How does a small protein grip a surface that is part greasy and part polar? On the preprotein translocase subunit SecB from Bacillales, this site mixes hydrophobic and hydrogen-bonding side chains along a β-strand, with leucine-rich loops and a helical patch nearby. A binder has to cover the nonpolar groups without leaving buried polar ones unpaired.

The target sequence: MELNSKKYQDLINDIDIDEIILRNLAVNNPSELLQENIQISTEHSISDYRREGDLFKVLTEFVVNGTGSSQDIFSIHFTLEVVYKLDKQYNFENQYFDLFTQNNVPVNVWPFARELVSNLTMRMGLPPLLLPVLRVK

The starting minibinder, 65 residues long: MRYEVIIRIKVGGKIYEVTFDIDDAESLSEVWDKATEKVDEIIEKNDIDYFLINFKISIQIIKLD

Co-folded model of the target and the binder:
Amino acid sequence: MELNSKKYQDLINDIDIDEIILRNLAVNNPSELLQENIQISTEHSISDYRREGDLFKVLTEFVVNGTGSSQDIFSIHFTLEVVYKLDKQYNFENQYFDLFTQNNVPVNVWPFARELVSNLTMRMGLPPLLLPVLRVK
Amino acid sequence: MRYEVIIRIKVGGKIYEVTFDIDDAESLSEVWDKATEKVDEIIEKNDIDYFLINFKISIQIIKLD
């Protein structure tokens, strides 16, 4: 089904961030980063969303790993839930929420994830890790 | 100190890979800063402007001496 652009714009205009909640955090820091061969990777994904009354809730997952030649150096894994408030006057089909989840939720959550990763890496005795700035056109 | 840096960005089913050397680094922090600057450069050069549900950035730093 093809989406109506005006209706999607109405969703964007009516939806506001209510909360961003840290649901889970796991950090392991067993080794020094200053090994001879290191790899640092970052990854994020959106697992699912749900509607609860006038709330739209999206779970986002972030994984940052540091690995050496034969061992883990550190790992950071956390889940941020973004809670949006909806205008009760409108009822939108799931396809609009699918699109919003793909295009808007990452933009909204990324700054919080970026700050958290930078803060954690600094406290772990690592150089502060800044995730790149991402945008939706 | 000398380092080799390999950057891989996987987004939207595409992989962008760049390898470069840093010949006179004073610290790992300097290497990291230069690597993140290169990541930003790759994103701009390839017009990577989408947030995608699944995306991964890998920075591999190899000490050469």
């Amino acid at each position: 089904m093809e989406l109506n652009s005006k209706k999607y714009q109405d969703l964007i205009n009516d939806i506001d961030i209510d909360e961003i909640i840290l649901r889970n955090l796991a950090v392991n820091n067993p080794s020094e980063l200053l090994q001879e061969n290191i790899q640092i990777s970052t990854e994020h994904s959106i697992s699912d969303y749900r509607r609860e009354g006038d709330l739209f809730k999206v779970l986002t997952e972030f994984v940052v790993n540091g690995t050496g030649s034969s061992q883990d150096i550190f790992s950071i894994h956390f889940t941020l839930e973004v809670v949006y408030k909806l205008d009760k006057q409108y009822n939108f089909e799931n396809q609009y929420f699918d699109l919003f989840t793909q295009n808007n939720v990452p933009v909204n959550v990324w700054p919080f994830a970026r700050e958290l990763v930078s803060n954690l890496t600094m406290r772990m005795g690592l150089p502060p890790l800044l995730l790149p700035v991402l945008r939706v056109k | 100190m000398r380092y080799e840096v390999i950057i891989r960005i996987k987004v939207g089913g595409k992989i962008y890979e760049v390898t470069f050397d840093i010949d006179d680094a004073e610290s790992l922090s300097e290497v990291w800063d230069k690597a993140t600057e290169k990541v930003d450069e790759i994103i701009e050069k390839n017009d990577i402007d989408y947030f995608l549900i699944n995306f991964k950035i890998s920075i591999q730093i190899i000490k050469l001496d």

All structures and outcomes here were computed, and none was confirmed by experiment. Each variant added one mutation to the template, meaning the best design so far. The starting design had no reliable predicted placement on the target.

## Variant 1: F51W

For F51W, predicted binding was on par with the template's. The mutation enlarged an aromatic side chain in a binder loop, but neither design settled convincingly on the target, leaving no contacts to compare. F51 stayed.

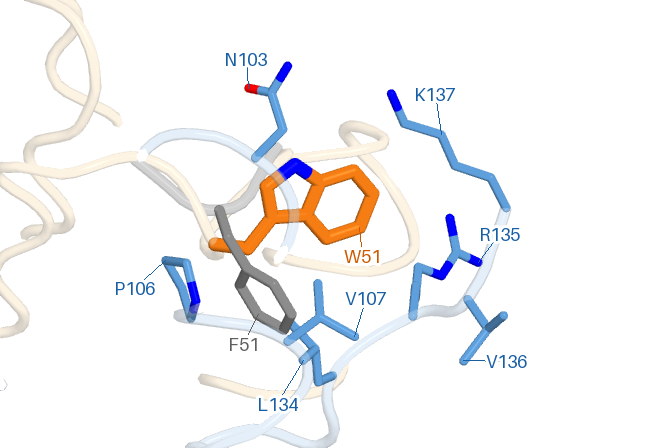
F51W, with the old side chain in gray, the new one in orange, and target residues including P106, V107 and L134 in blue. Each close-up shows one of several predicted models, with close polar atoms joined by dashes; the text goes by what most predictions agree on, which may be fewer bonds.

## Variant 2: W32F

In the W32F variant, predicted recognition of the target was better. The binder now took up a defined position, with F32 on its first helix resting against target I40 and P127. The smaller ring probably fitted this hydrophobic patch more easily than tryptophan's bulky indole. This became the template.

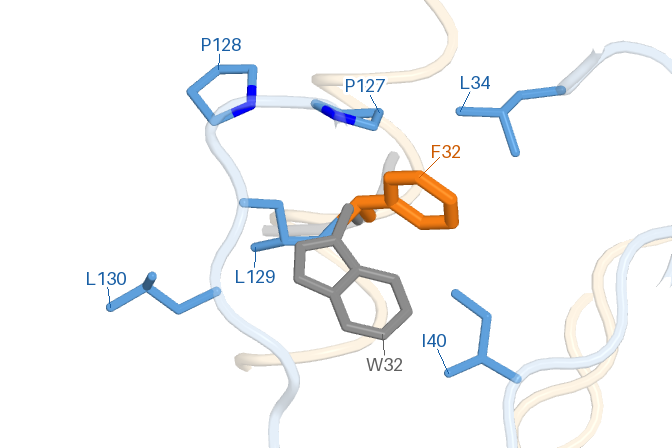
W32F beside target I40, P127 and L129.

## Variant 3: F51W

Modelling suggested that F51W, tried on the new template, had little effect on recognition. F51 had touched target P106, V107, W110 and V136, whereas tryptophan touched P106 and L134. Binder Y50 gained packing on target P132 and V133, but other contacts went, including binder N54's backbone hydrogen bond to target H44. The exchanges may have cancelled, and the mutation was dropped.

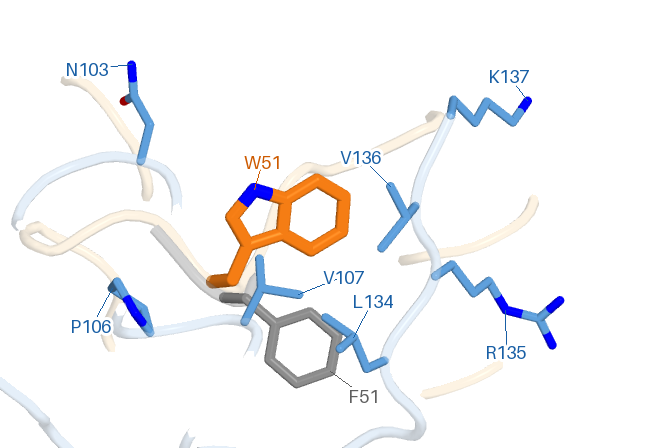
F51W near target P106, V107, L134 and V136.

## Variant 4: L52V

The predicted outcome of L52V was no real change in binding. Both side chains only grazed target H44 and Q102, so shortening this loop residue presumably cost little. Binder D49 gained contact with target K137, while N54 lost its backbone bond to target H44. The template kept leucine.

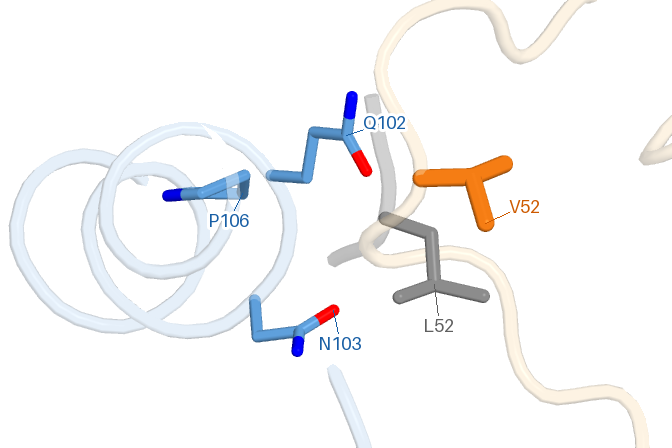
L52V with target Q102, N103 and P106.

## Variant 5: Q60V

Q60V produced weaker predicted binding. Q60, on the binder's third strand, had hydrogen-bonded to target N37, and with valine the binder could no longer be placed reliably. Valine suits strands, but its side chain cannot hydrogen-bond, which may explain the loss. Q60 was retained.

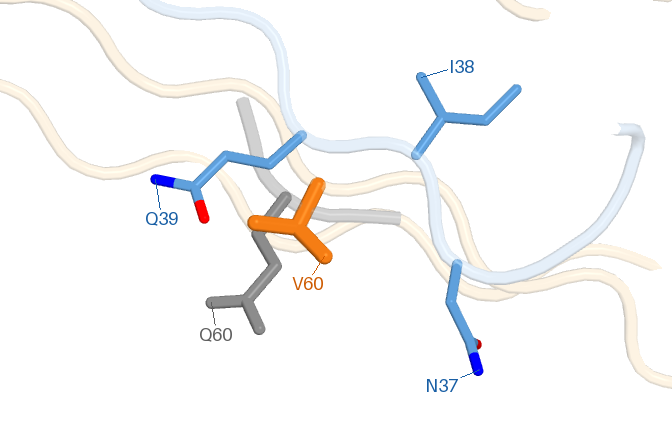
Q60V alongside target N37, I38 and Q39.

## Variant 6: I61L

Relative to the template, I61L did essentially nothing to predicted binding. This third-strand position kept its backbone hydrogen bond with target I38, and leucine added packing against the same residue. Binder N54 also met target S45, and binder K63 gained a backbone bond to target N37. The contacts do not explain why these additions brought no benefit. The template was unchanged.

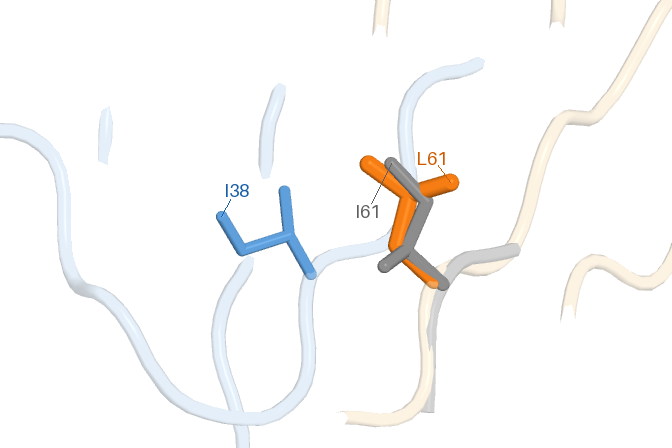
I61L next to target I38.

## Variant 7: S58I

For S58I, binding was expected to be stronger than the template's. On the third strand, serine's hydrogen bond to target Q39 gave way to isoleucine packing against that residue. A β-branched side chain favors strand geometry and can cover glutamine's methylene groups. Either effect might have outweighed binder F55 losing its backbone bond to target H44 and its contact with target W110. S58I joined W32F in the template.

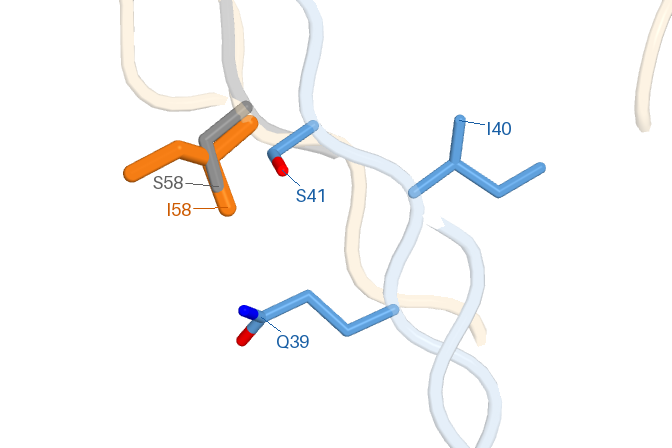
S58I opposite target Q39, I40 and S41.

## Variant 8: Y50M

In the Y50M variant, modelled recognition was intact. The binder's loop tyrosine had lain against target W110, P132 and L134 and hydrogen-bonded to the backbone of V133, L134 and R135. Methionine kept only the L134 packing. Compensation may have come from binder F55 recovering its H44 bond and W110 contact, and from binder F51 reaching target V136. Y50 stayed.

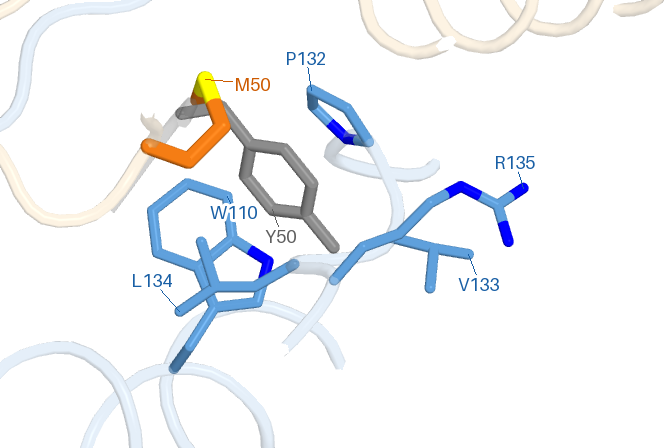
Y50M among target W110, P132, V133, L134 and R135.

## Variant 9: F32S

The prediction suggested that F32S hindered recognition. Phenylalanine had spanned target L33, I40 and P127, while serine reached only P127. Together with the starting tryptophan, this pointed to a size window: enough nonpolar surface to bridge the patch, but less bulk than an indole. F32 remained.

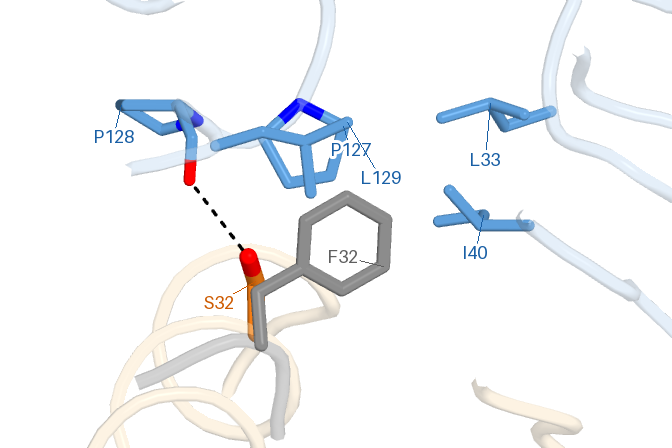
F32S facing target L33, I40 and P127.

## Variant 10: K63T

The outcome of K63T was a large loss of predicted binding. K63, late in the third strand, had paired its backbone with target E36 and packed against it. With threonine, no dependable bound arrangement emerged. Threonine can make the same backbone bonds, so lysine's reach, or perhaps its positive charge near glutamate, may have mattered. The mutation was discarded.

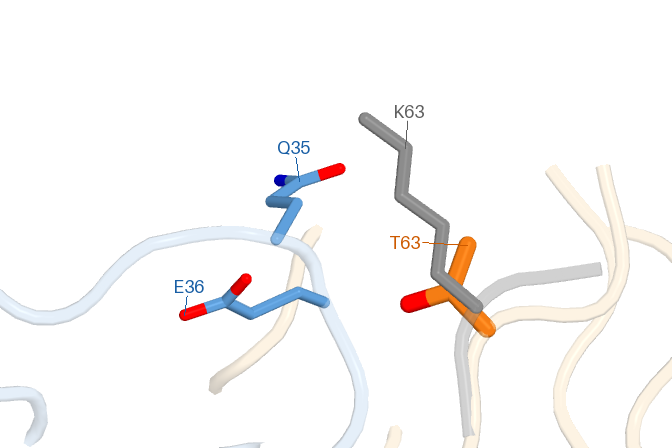
K63T beside target Q35 and E36.

## Variant 11: I58V

I58V left predicted binding about where it was. Valine still packed against target Q39 and also touched S41, while binder Y50 lost some contacts and binder residues 52 to 54 gained others. Valine is also nonpolar and β-branched, supporting the idea that this character mattered more than exact length. The template kept I58.

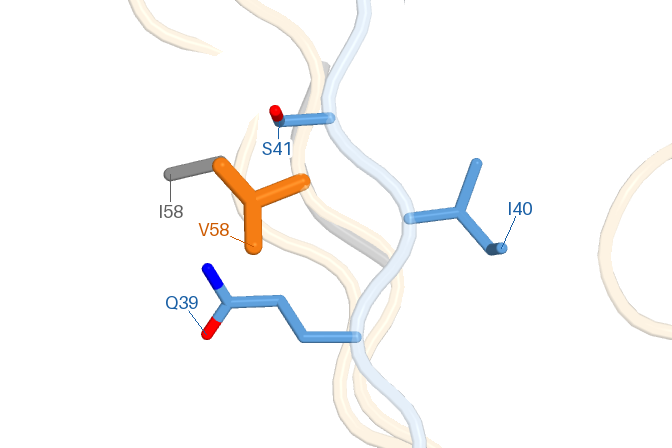
I58V with target Q39, I40 and S41.

## Variant 12: F51Y

Compared with the template, F51Y made essentially no difference to computed binding. Adding a hydroxyl traded the ring's contacts with target P106, V107 and L134 for one with the polar N103, and loosened neighboring Y50's hold on the target. Like the tryptophan result, this suggested a loop able to accommodate different aromatic rings. F51 was kept.

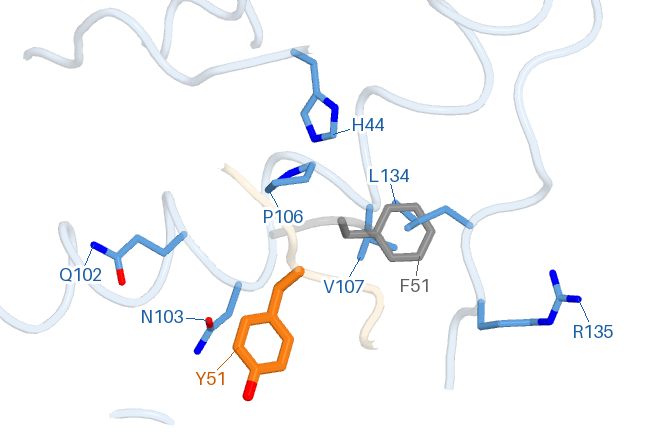
F51Y near target N103, P106, V107 and L134.

## Variant 13: D40I

For D40I, expected binding roughly matched the template's. The aspartate on the binder's first helix had only brushed target P132, V133 and R135, and isoleucine found no consistent partner. Contacts shifted elsewhere, but the added hydrophobic surface apparently had nothing on the target to cover. The mutation was not carried forward.

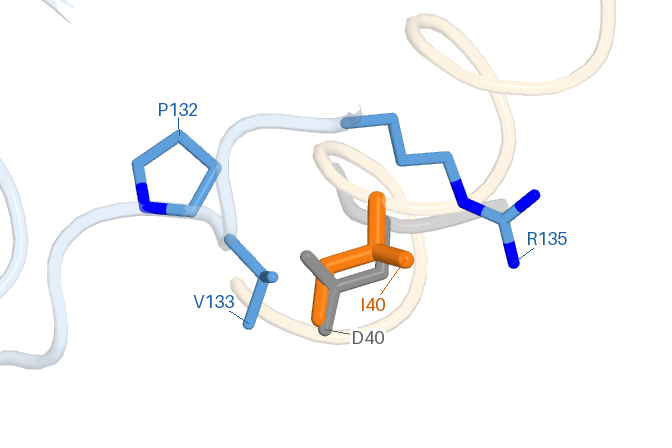
D40I with target P132, V133 and R135.

## Variant 14: L28V

In the L28V variant, predicted recognition was poorer. Leucine had reached from the first helix to target L33 and I38, whereas valine held no lasting contact. Valine is shorter and less comfortable in a helix, and either could have hurt. Binder F55 regained contacts, but Y50 and F51 lost some packing. L28 stayed.

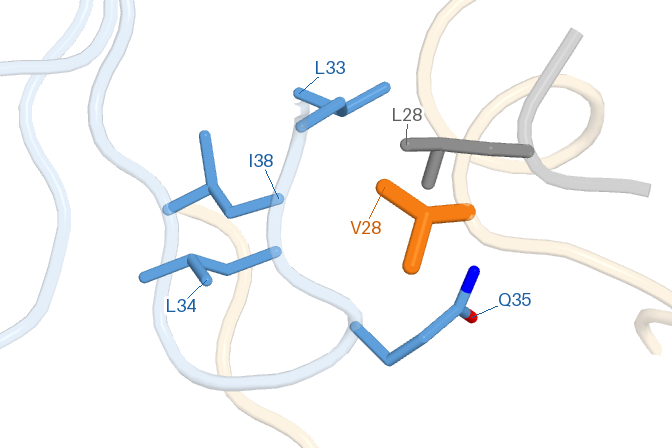
L28V facing target L33, L34, Q35 and I38.

## Variant 15: F55I

Modelling indicated that F55I did not appreciably affect recognition. Both side chains at this third-strand position leaned on target H44, so an aromatic ring seemed unnecessary for that contact. Binder L28 lost touch with target I38, and binder Y50 with target W110, at no clear cost. The template retained F55.

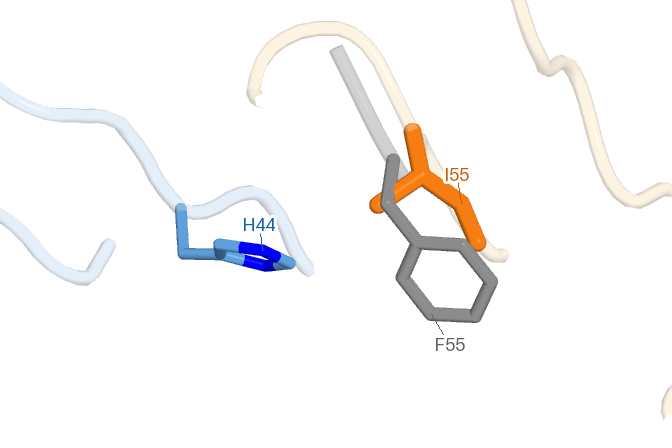
F55I next to target H44.

## Variant 16: I61L

The outcome of I61L on this template was a large gain in predicted binding, and it was kept. Leucine again preserved the backbone bond with target I38 and added packing there. This time binder M1 met target Q35, binder Y3 hydrogen-bonded to the backbone of target E36, and binder L28 reached target L34. Binder K63 lost its backbone pairing with E36, and Y50 its contact with target W110.

Only S58I distinguished this template from the one in variant 6. It may have seated the strand so that leucine could draw the binder toward the target loop, though the contacts at position 61 alone cannot explain the difference.

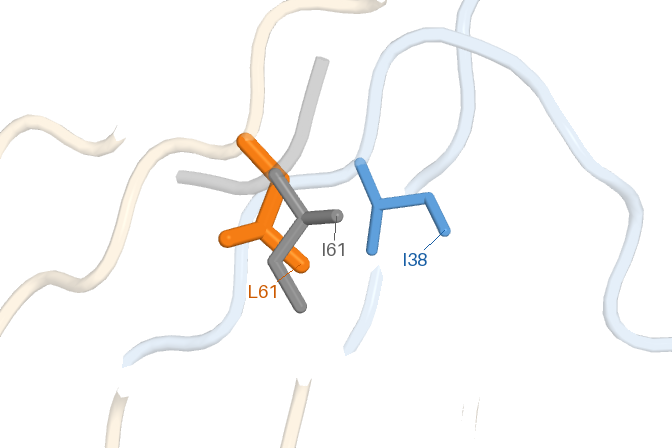
I61L alongside target I38.

## What this target wants

The best design combined W32F, S58I and I61L, with a confidently modelled interface and far better predicted binding than the start.

Its sequence: MRYEVIIRIKVGGKIYEVTFDIDDAESLSEVFDKATEKVDEIIEKNDIDYFLINFKIIIQLIKLD

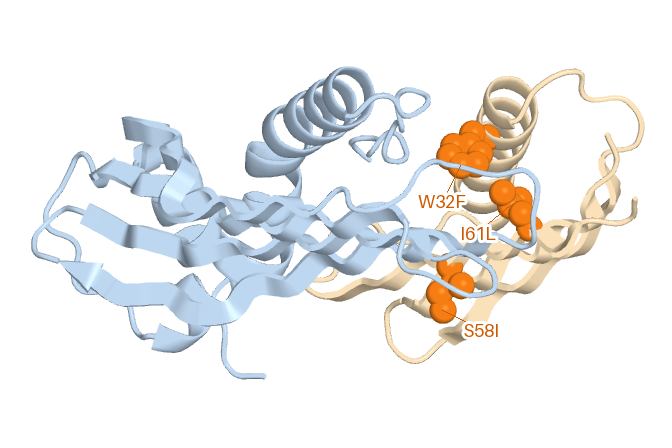
The final complex, with the target in pale blue, the binder in pale orange, and the side chains from W32F, S58I and I61L as orange spheres.

The predictions favored a binder that paired a strand with the target's. Binder I53, F55, I57, I59 and L61 made backbone hydrogen bonds with target I46, H44, T42, I40 and I38, respectively. Along that strand, they favored isoleucine or valine at 58 against target Q39, and leucine at 61 once I58 was present. The long polar side chains Q60 and K63 were worth keeping near target N37 and E36.

On the binder's helix, the preference was for leucine at 28, against target L33, L34 and I38, and phenylalanine at 32, bridging target L33, I40 and P127. Binder positions 40, 50, 51, 52 and 55 tolerated the substitutions tried without benefiting.

The predictions argued against tryptophan or serine at 32, valine at 28 or 60, and threonine at 63. They favored nonpolar side chains sized to the patch they covered, with polar reach preserved where the strand met the target's loop.